A nanobody against an Acetobacteraceae host attachment protein

The starting design is a 125-residue nanobody set against a host attachment protein from Acetobacteraceae. Every structure and outcome here is computed, so the verdicts reflect predicted interfaces and not affinities measured in a laboratory.

Target sequence: MQGHPVWVLVADAGRARILERAALNAAWQERTEQECRNAVPPSRELTSDRPGRVVESVGGARHAVEPRHDPHDAAEADFARELAKKLEADAAQGRYARLMLVAPPRFLGQLTRNLGDAARHRLRGTLDKDLVRAPLPDIVAHLPEHRPA

Starting nanobody: QVQLVESGGGSVQAGGSLRLSCAASGKSIEDLSIGWFRQAPGKEREGVAALIAFLGPTYYADSVKGRFTVSLDNAKNTVYLQMNSLKPEDTALYYCAANEESPRLSLRPEDYDYWGQGTQVTVSA

Predicted structure:
């Protein structure tokens, strides 16, 4: 039985990071070349600082008209599908053997729903936390559920 | 169906060392949360150490921290408990246990679905 790379995808609606443990006794490393970013920035990053004409106020008029069809909701769903597609292709290429997903609850649900069969077969856990901005050691410390005596 | 078989128990003088083995079959240890437990006569079963192989972290009860170490051999699908600086109070029946549902570092027996038969460790003063 051989040790195979373990991947942790840490993501939110705007960004995804890949942490890799290349072998059973290896240290965790970030695969920075595997980072993904949503092409459509989150709406708060697009918001002007000017009140009243702030995109959210004007966009509030747009949002008030069609609150369920926010373009950023569509971009978020598209990003989740893109990540799931990446994970499926990478699994098929043998780039990882075991997968854990870490994301805020809503985005985690979108990721999980969109996983293909190869990625889903390799899934070993999820963590519904927003850790995409955290340093690698902090992410690693959160991965297991701790149950003291 | 996961099966666990412990071995490596025995008698040793205080200050000595033993290494216990837990051979798993039916599933890769990389897909399991593994725990080591012990039960001394007249006492409740207590958690000693825990390991999630694919994530890497381990967790130890305070009473054994610094003296006991978990390790594994993926090729043999086996988890080890290295016990150093043994004391008479370490005398117990030692079990390995496994859970396949989610990655937990748990010293609670109720979190484990599969158990070995146990191996006896006896430490003489």
């Amino acid at each position: 039985m051989q040790g195979h790379p373990v991947w942790v995808l840490v993501a939110d609606a705007g960004r995804a990071r890949i942490l890799e443990r290349a072998a059973l006794n290896a240290a965790w490393q970030e695969r920075t070349e595997q980072e993904c970013r949503n092409a459509v920035p989150p709406s708060r990053e697009l918001t002007s600082d000017r009140p009243g004409r702030v995109v959210e106020s004007v966009g509030g008029a747009r949002h008030a008209v069609e609150p369920r069809h926010d373009p950023h909701d569509a971009a978020e769903a598209d990003f989740a599908r893109e990540l799931a597609k990446k994970l499926e292709a990478d699994a098929a290429q043998g780039r990882y053997a075991r997968l854990m997903l870490v994301a805020p609850p809503r985005f985690l649900g979108q990721l999980t729903r969109n996983l293909g069969d190869a990625a889903r077969h390799r899934l070993r856990g999820t963590l519904d936390k927003d850790l995409v901005r955290a340093p690698l050691p902090d992410i690693v410390a959160h991965l297991p559920e701790h149950r003291p005596a | 169906q996961v099966q666990l078989v412990e071995s490596g128990g025995g008698s040793v003088q205080a200050g000595g060392s033993l290494r216990l083995s837990c051979a798993a079959s039916g599933k890769s240890i990389e897909d399991l949360s593994i725990g080591w437990f012990r039960q001394a006569p007249g006492k409740e079963r207590e958690g000693v150490a825990a390991l999630i192989a694919f994530l890497g972290p381990t967790y130890y009860a305070d009473s054994v921290k610094g003296r006991f170490t978990v390790s594994l051999d993926n090729a043999k699908n086996t988890v080890y408990l290295q016990m150093n600086s043994l004391k008479p109070e370490d005398t117990a029946l030692y079990y390995c246990a496994a859970n396949e549902e989610s990655p937990r570092l748990s010293l609670r027996p109720e979190d484990y679905d599969y158990w070995g038969q146990g191996t006896q460790v006896t430490v003489s003063a």

Numbering runs sequentially along each chain, without an antibody scheme, and all mutations are in the binder. Its CDR1 residues E30 and D31 pair with target R98, and D31 also reaches target R124. In CDR2, F54 lies against target V6, R98 and R124, while L55 nestles among target W28, M100 and L143. CDR3 follows the target's tail, making backbone hydrogen bonds with E145 and R147. Each candidate is compared with the working design, the best one so far.

If we swap in G to N at position 56 and Y to A at position 59, does the modelled binder hold the target any differently?

Result: Yes, it is predicted to hold far less well. Binder G56 only grazes target R21, whereas N56 rests against it and forms a hydrogen bond. However, A59 gives up the tyrosine's contact with target P148, the pose shifts, and binder P103 loses its backbone bond to target E145. Neither mutation can be blamed alone, and neither is kept.

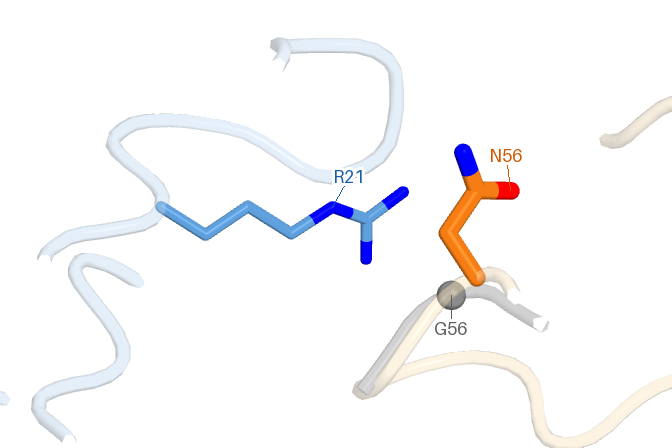
G to N at position 56 beside target R21, with the old side chain gray, the new one orange and target residues blue. These views use one predicted model apiece and draw its polar contacts as dashes; the description keeps to bonds found in a majority of the models.

Does the candidate with S to P at position 102 outperform the working design in predicted binding?

Result: No, it is about on par. Neither residue touches the target steadily from this CDR3 position. Binder L105 gains contact with target H146, while binder P103 loses its backbone bond to target E145. Proline appears tolerated, but the working design stays as it is.

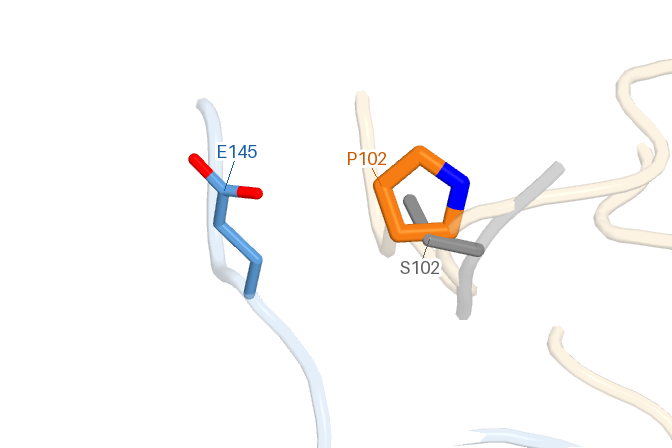
S to P at position 102, with target E145.

With Y to R at position 59, does predicted binding match, exceed or fall short of the working design's?

Result: It falls short. The binder's tyrosine lies against target P148, but arginine finds no steady partner. The pose shifts, and CDR1 loses some packing against target R98 and R124. An aromatic ring suits the face of a proline, and since both alanine and arginine lose this contact, it may help anchor the pose. Y59 stays.

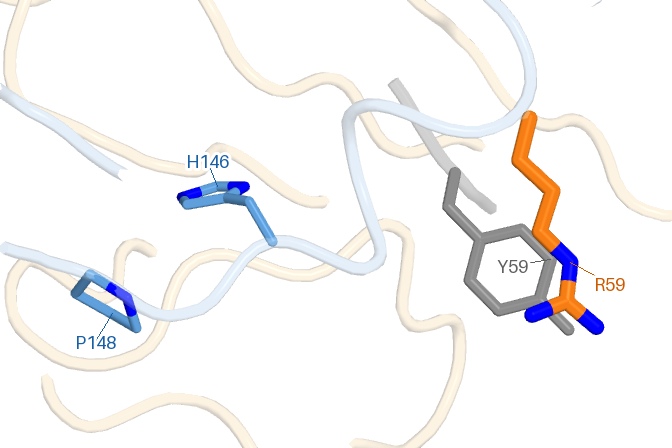
Y to R at position 59, with target H146 and P148.

Do I to L at position 52 and L to Y at position 55 make this a weaker binder in the prediction?

Result: Yes, far weaker. Binder I52 rests on target P144, and L55 fits among target W28, M100 and L143. The candidate has no reliable placement, so its contacts cannot be read. Tyrosine may be too bulky for that hydrophobic patch, but the reshaped side chain at 52 could also matter. Both are dropped.

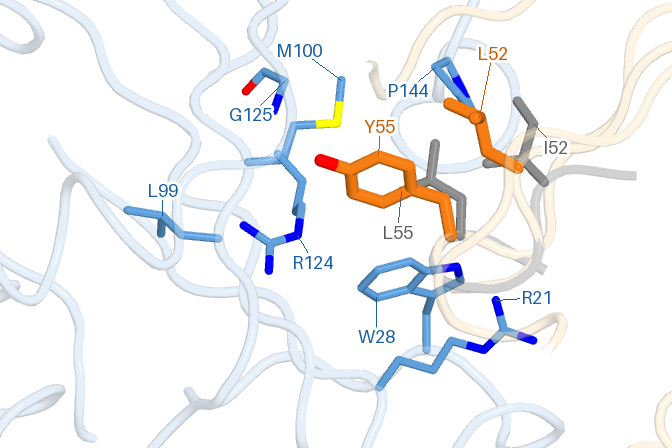
I to L at position 52 and L to Y at position 55, with target residues including W28, M100 and P144.

If we swap in P to A at position 57, does the modelled hold change?

Result: Yes, it is predicted to hold better. Binder P57 sits against target P144, which alanine only brushes. Binder L55 trades target M100 for P144, and binder R104 moves its packing from target E145 to R147. Removing the rigid ring may let CDR2 settle more comfortably, though the contacts alone do not explain the gain. A57 joins the working design.

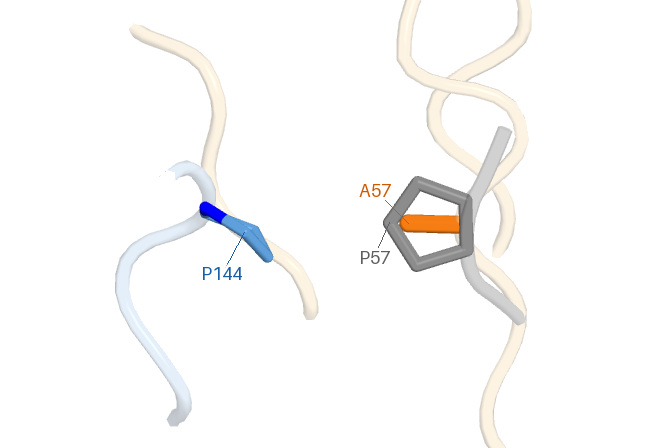
P to A at position 57, with target P144.

Is the candidate with L to P at position 107 expected to outperform the working design?

Result: No, it underperforms by a wide margin. Binder L107 bonds backbone to backbone with target R147 and touches A149, while proline keeps no steady contact. The pose shifts, and binder P103 and R104 lose their backbone bond and salt bridge to target E145. Proline has no amide hydrogen to donate and restricts the chain, which probably disrupts pairing with the tail. L107 stays.

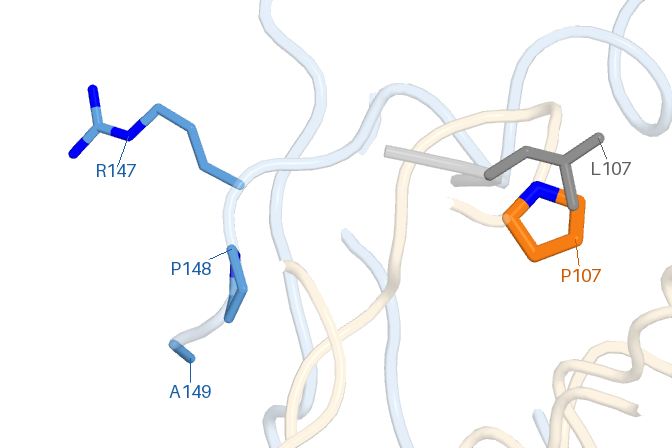
L to P at position 107, with target R147, P148 and A149.

Where does D to W at position 31 leave predicted binding: level with the working design, above it or below it?

Result: Far below it. Binder D31 forms salt bridges with target R98 and R124, whereas the tryptophan candidate cannot be placed with confidence. A small acid suits these arginines, and a large neutral ring likely sacrifices the charge pairing and may crowd the site. D31 is retained.

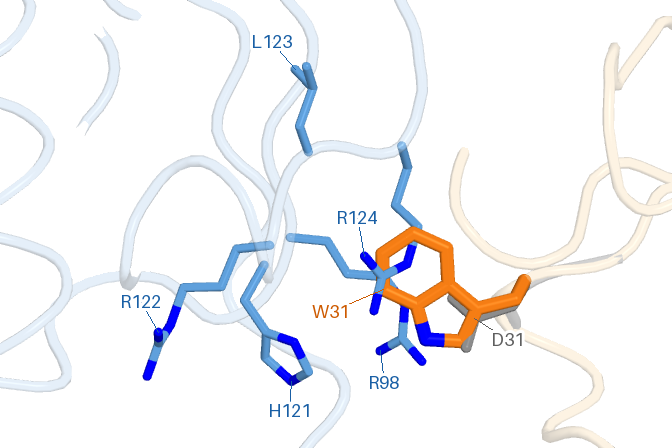
D to W at position 31, laid onto the earlier design's pose, with target residues including R98 and R124.

Does L to Q at position 105 weaken predicted binding?

Result: Yes, greatly. Glutamine still touches target P144, as the binder's leucine does, but its backbone no longer bonds to target E145 and R147. Binder P103 also loses its bond to E145. Glutamine is capable of the same backbone bonds, so the hydrophobic side chain probably serves to seat CDR3 where they can form. The mutation is discarded.

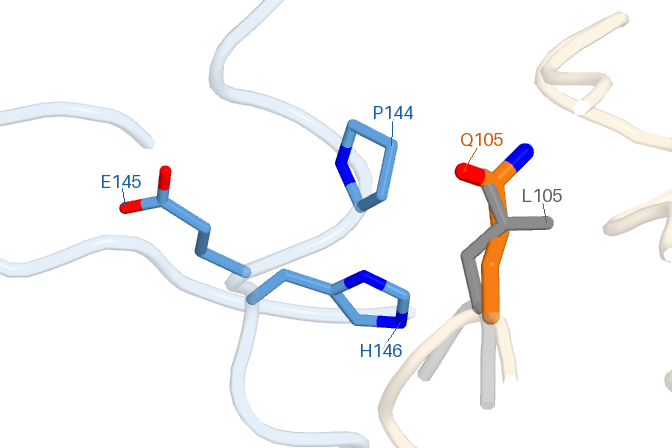
L to Q at position 105, with target P144, E145 and H146.

If we introduce S to R at position 28 and F to Y at position 54, does the modelled binder grip differently?

Result: Yes, its predicted grip is far poorer. Binder S28 lies just within reach of target R98, and F54 sits among target V6, R98 and R124. No dependable pose emerges for the candidate. The new arginine could repel R98, or the added hydroxyl could fit badly, and this pair cannot tell us which. Neither is carried forward.

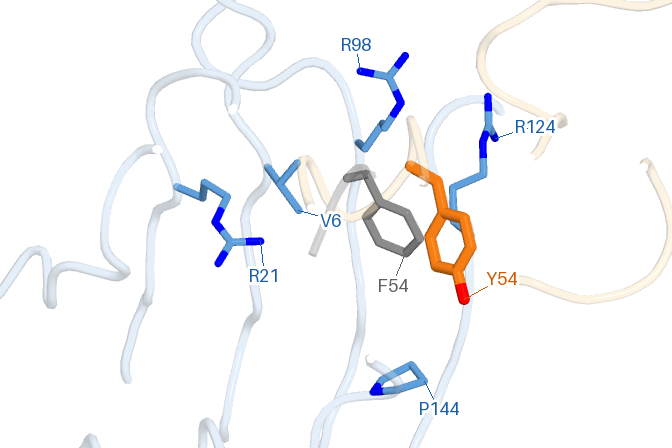
F to Y at position 54, with target V6, R21, R98, R124 and P144.

Do F to L at position 54 and L to D at position 55 together outperform the working design in the prediction?

Result: No, they do far worse. Binder F54 offers a broad ring to target V6, R98 and R124, while L55 now touches target W28, L143 and P144. The candidate's placement is too uncertain to interpret. Putting a charge on that oily surface is probably costly, but losing the ring may contribute too. Both are left behind.

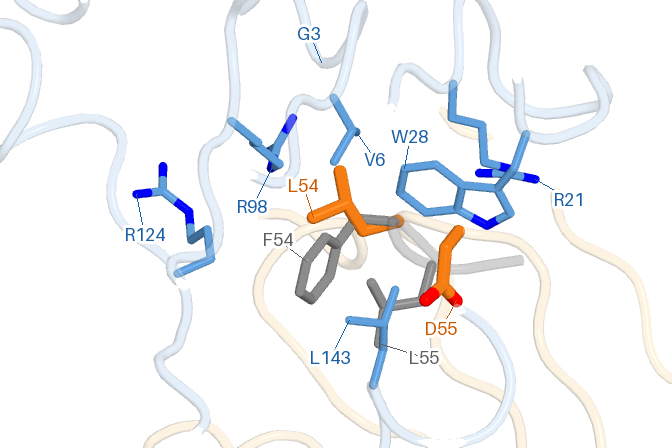
F to L at position 54 and L to D at position 55, laid onto the earlier design's pose, with target residues including V6, W28, R98 and L143.

Does L to F at position 55 preserve, raise or lower predicted binding?

Result: It lowers it sharply. The binder's leucine fits against target W28, L143 and P144, yet phenylalanine, also hydrophobic, yields no trustworthy pose. Along with the tyrosine and aspartate candidates, this suggests that the site needs a nonpolar side chain of leucine's size and shape. L55 remains.

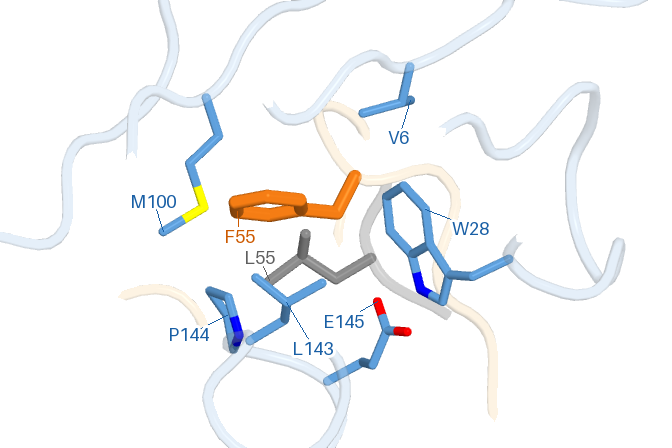
L to F at position 55, with target residues including W28, M100, L143 and P144.

Does F to Y at position 54, on its own, make a weaker binder in the prediction?

Result: No, predicted binding is essentially unchanged. Tyrosine keeps the ring's contacts with target V6, R98 and R124, as well as the backbone bond to target R21. The earlier loss therefore points to arginine at binder position 28, alone or in combination with this mutation. With nothing gained, F54 stays.

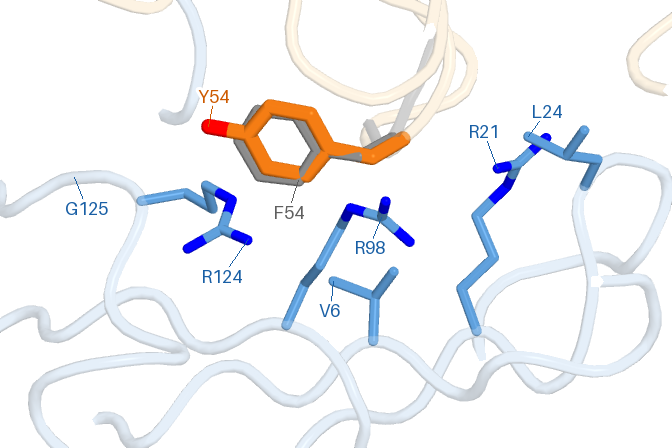
F to Y at position 54, with target residues including V6, R21, R98 and R124.

If we swap in A to S at position 53, is the modelled hold any different?

Result: Not really; it is predicted to be much the same. Either residue bonds to target R21 through its backbone, which may be why the extra hydroxyl matters little. Binder E30 loses a hydrogen bond to target H4 without evident cost. The working design keeps A53.

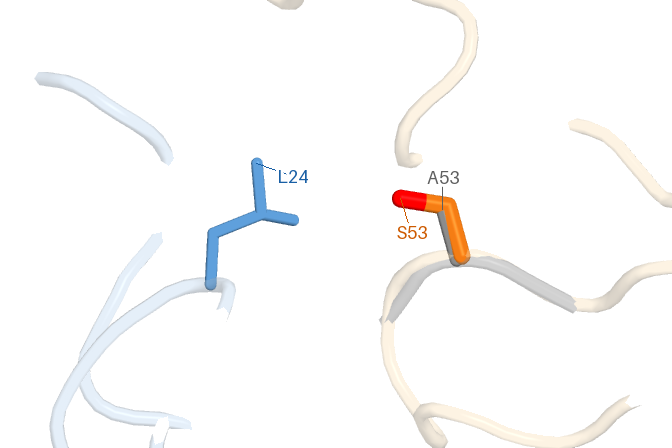
A to S at position 53, with target L24.

Is the candidate with E to L at position 30 expected to outperform the working design?

Result: Yes, it is predicted to bind better. Binder E30 touches target L24 and R98, forms a salt bridge with R98 and hydrogen bonds to target H4. Leucine gives up those polar bonds but lies against H4, L24 and R98, while binder F54 and L55 gain contact with target M100. Nonpolar packing seems worth more here than the charge pair, perhaps because binder D31 already partners R98. L30 enters the working design.

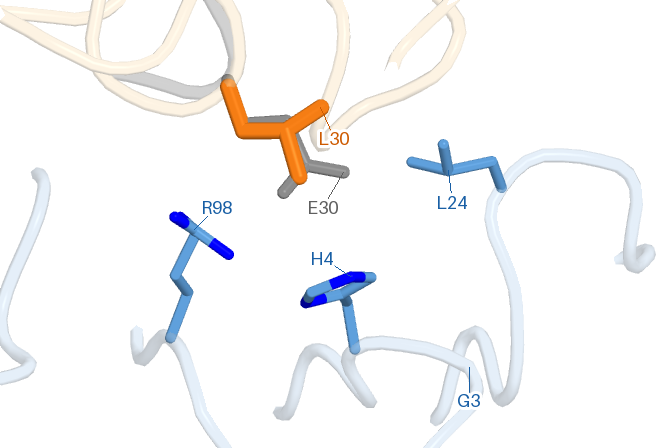
E to L at position 30, with target G3, H4, L24 and R98.

With S to P at position 102 and P to T at position 103, does predicted binding match, exceed or fall short of the working design's?

Result: It exceeds it. Binder S102 only skims target R124, whereas P102 settles against it. T103 keeps the old proline's contact with target M100 and its backbone bond to target E145, and binder A57 closes in on target P144. Moving the proline back one place may shape CDR3 more favorably. P102 alone made little difference in an earlier design and T103 is never tested alone, so the credit belongs to the pair, and both are kept.

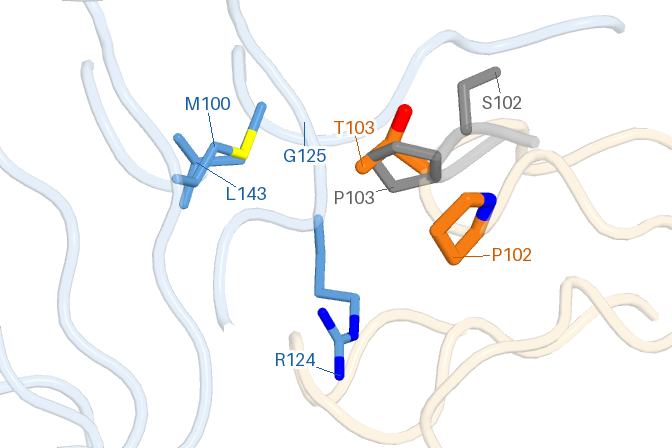
S to P at position 102 and P to T at position 103, with target M100, R124, G125 and L143.

This candidate is the best overall. It carries L30, A57, P102 and T103, has a confidently modelled interface, and is predicted to bind far better than the starting design.

Final nanobody: QVQLVESGGGSVQAGGSLRLSCAASGKSILDLSIGWFRQAPGKEREGVAALIAFLGATYYADSVKGRFTVSLDNAKNTVYLQMNSLKPEDTALYYCAANEEPTRLSLRPEDYDYWGQGTQVTVSA

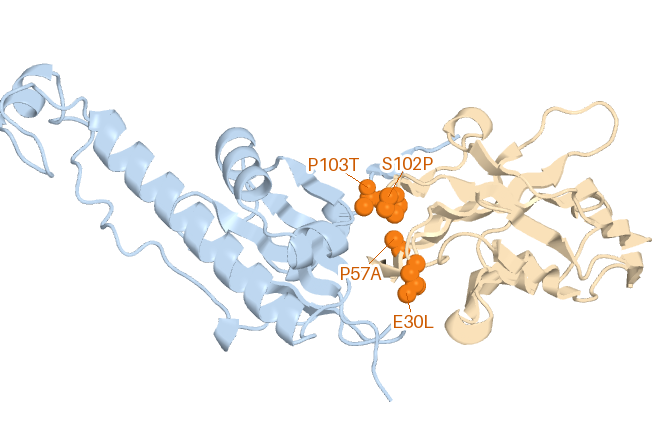
The whole final complex, with the target pale blue, the binder pale orange and side chains that differ from the start shown as orange spheres.

What does this target want from a binder? The predictions favor an acid at binder position 31 for target R98 and R124, beside leucine at 30 for target H4, L24 and R98. In CDR2 they favor phenylalanine or tyrosine at 54, leucine at 55 against target W28, L143 and P144, alanine over proline at 57, and tyrosine at 59 against target P148. Position 53 accepts alanine or serine. In CDR3 they favor proline and threonine together at 102 and 103, with leucines at 105 and 107 whose backbones pair with the target's tail at E145 and R147.

The predictions disfavor tryptophan at binder position 31, an aromatic ring at 55, arginine at 59, glutamine at 105 and proline at 107. Aspartate at 55 and arginine at 28 are also suspect, although each appears only alongside another mutation.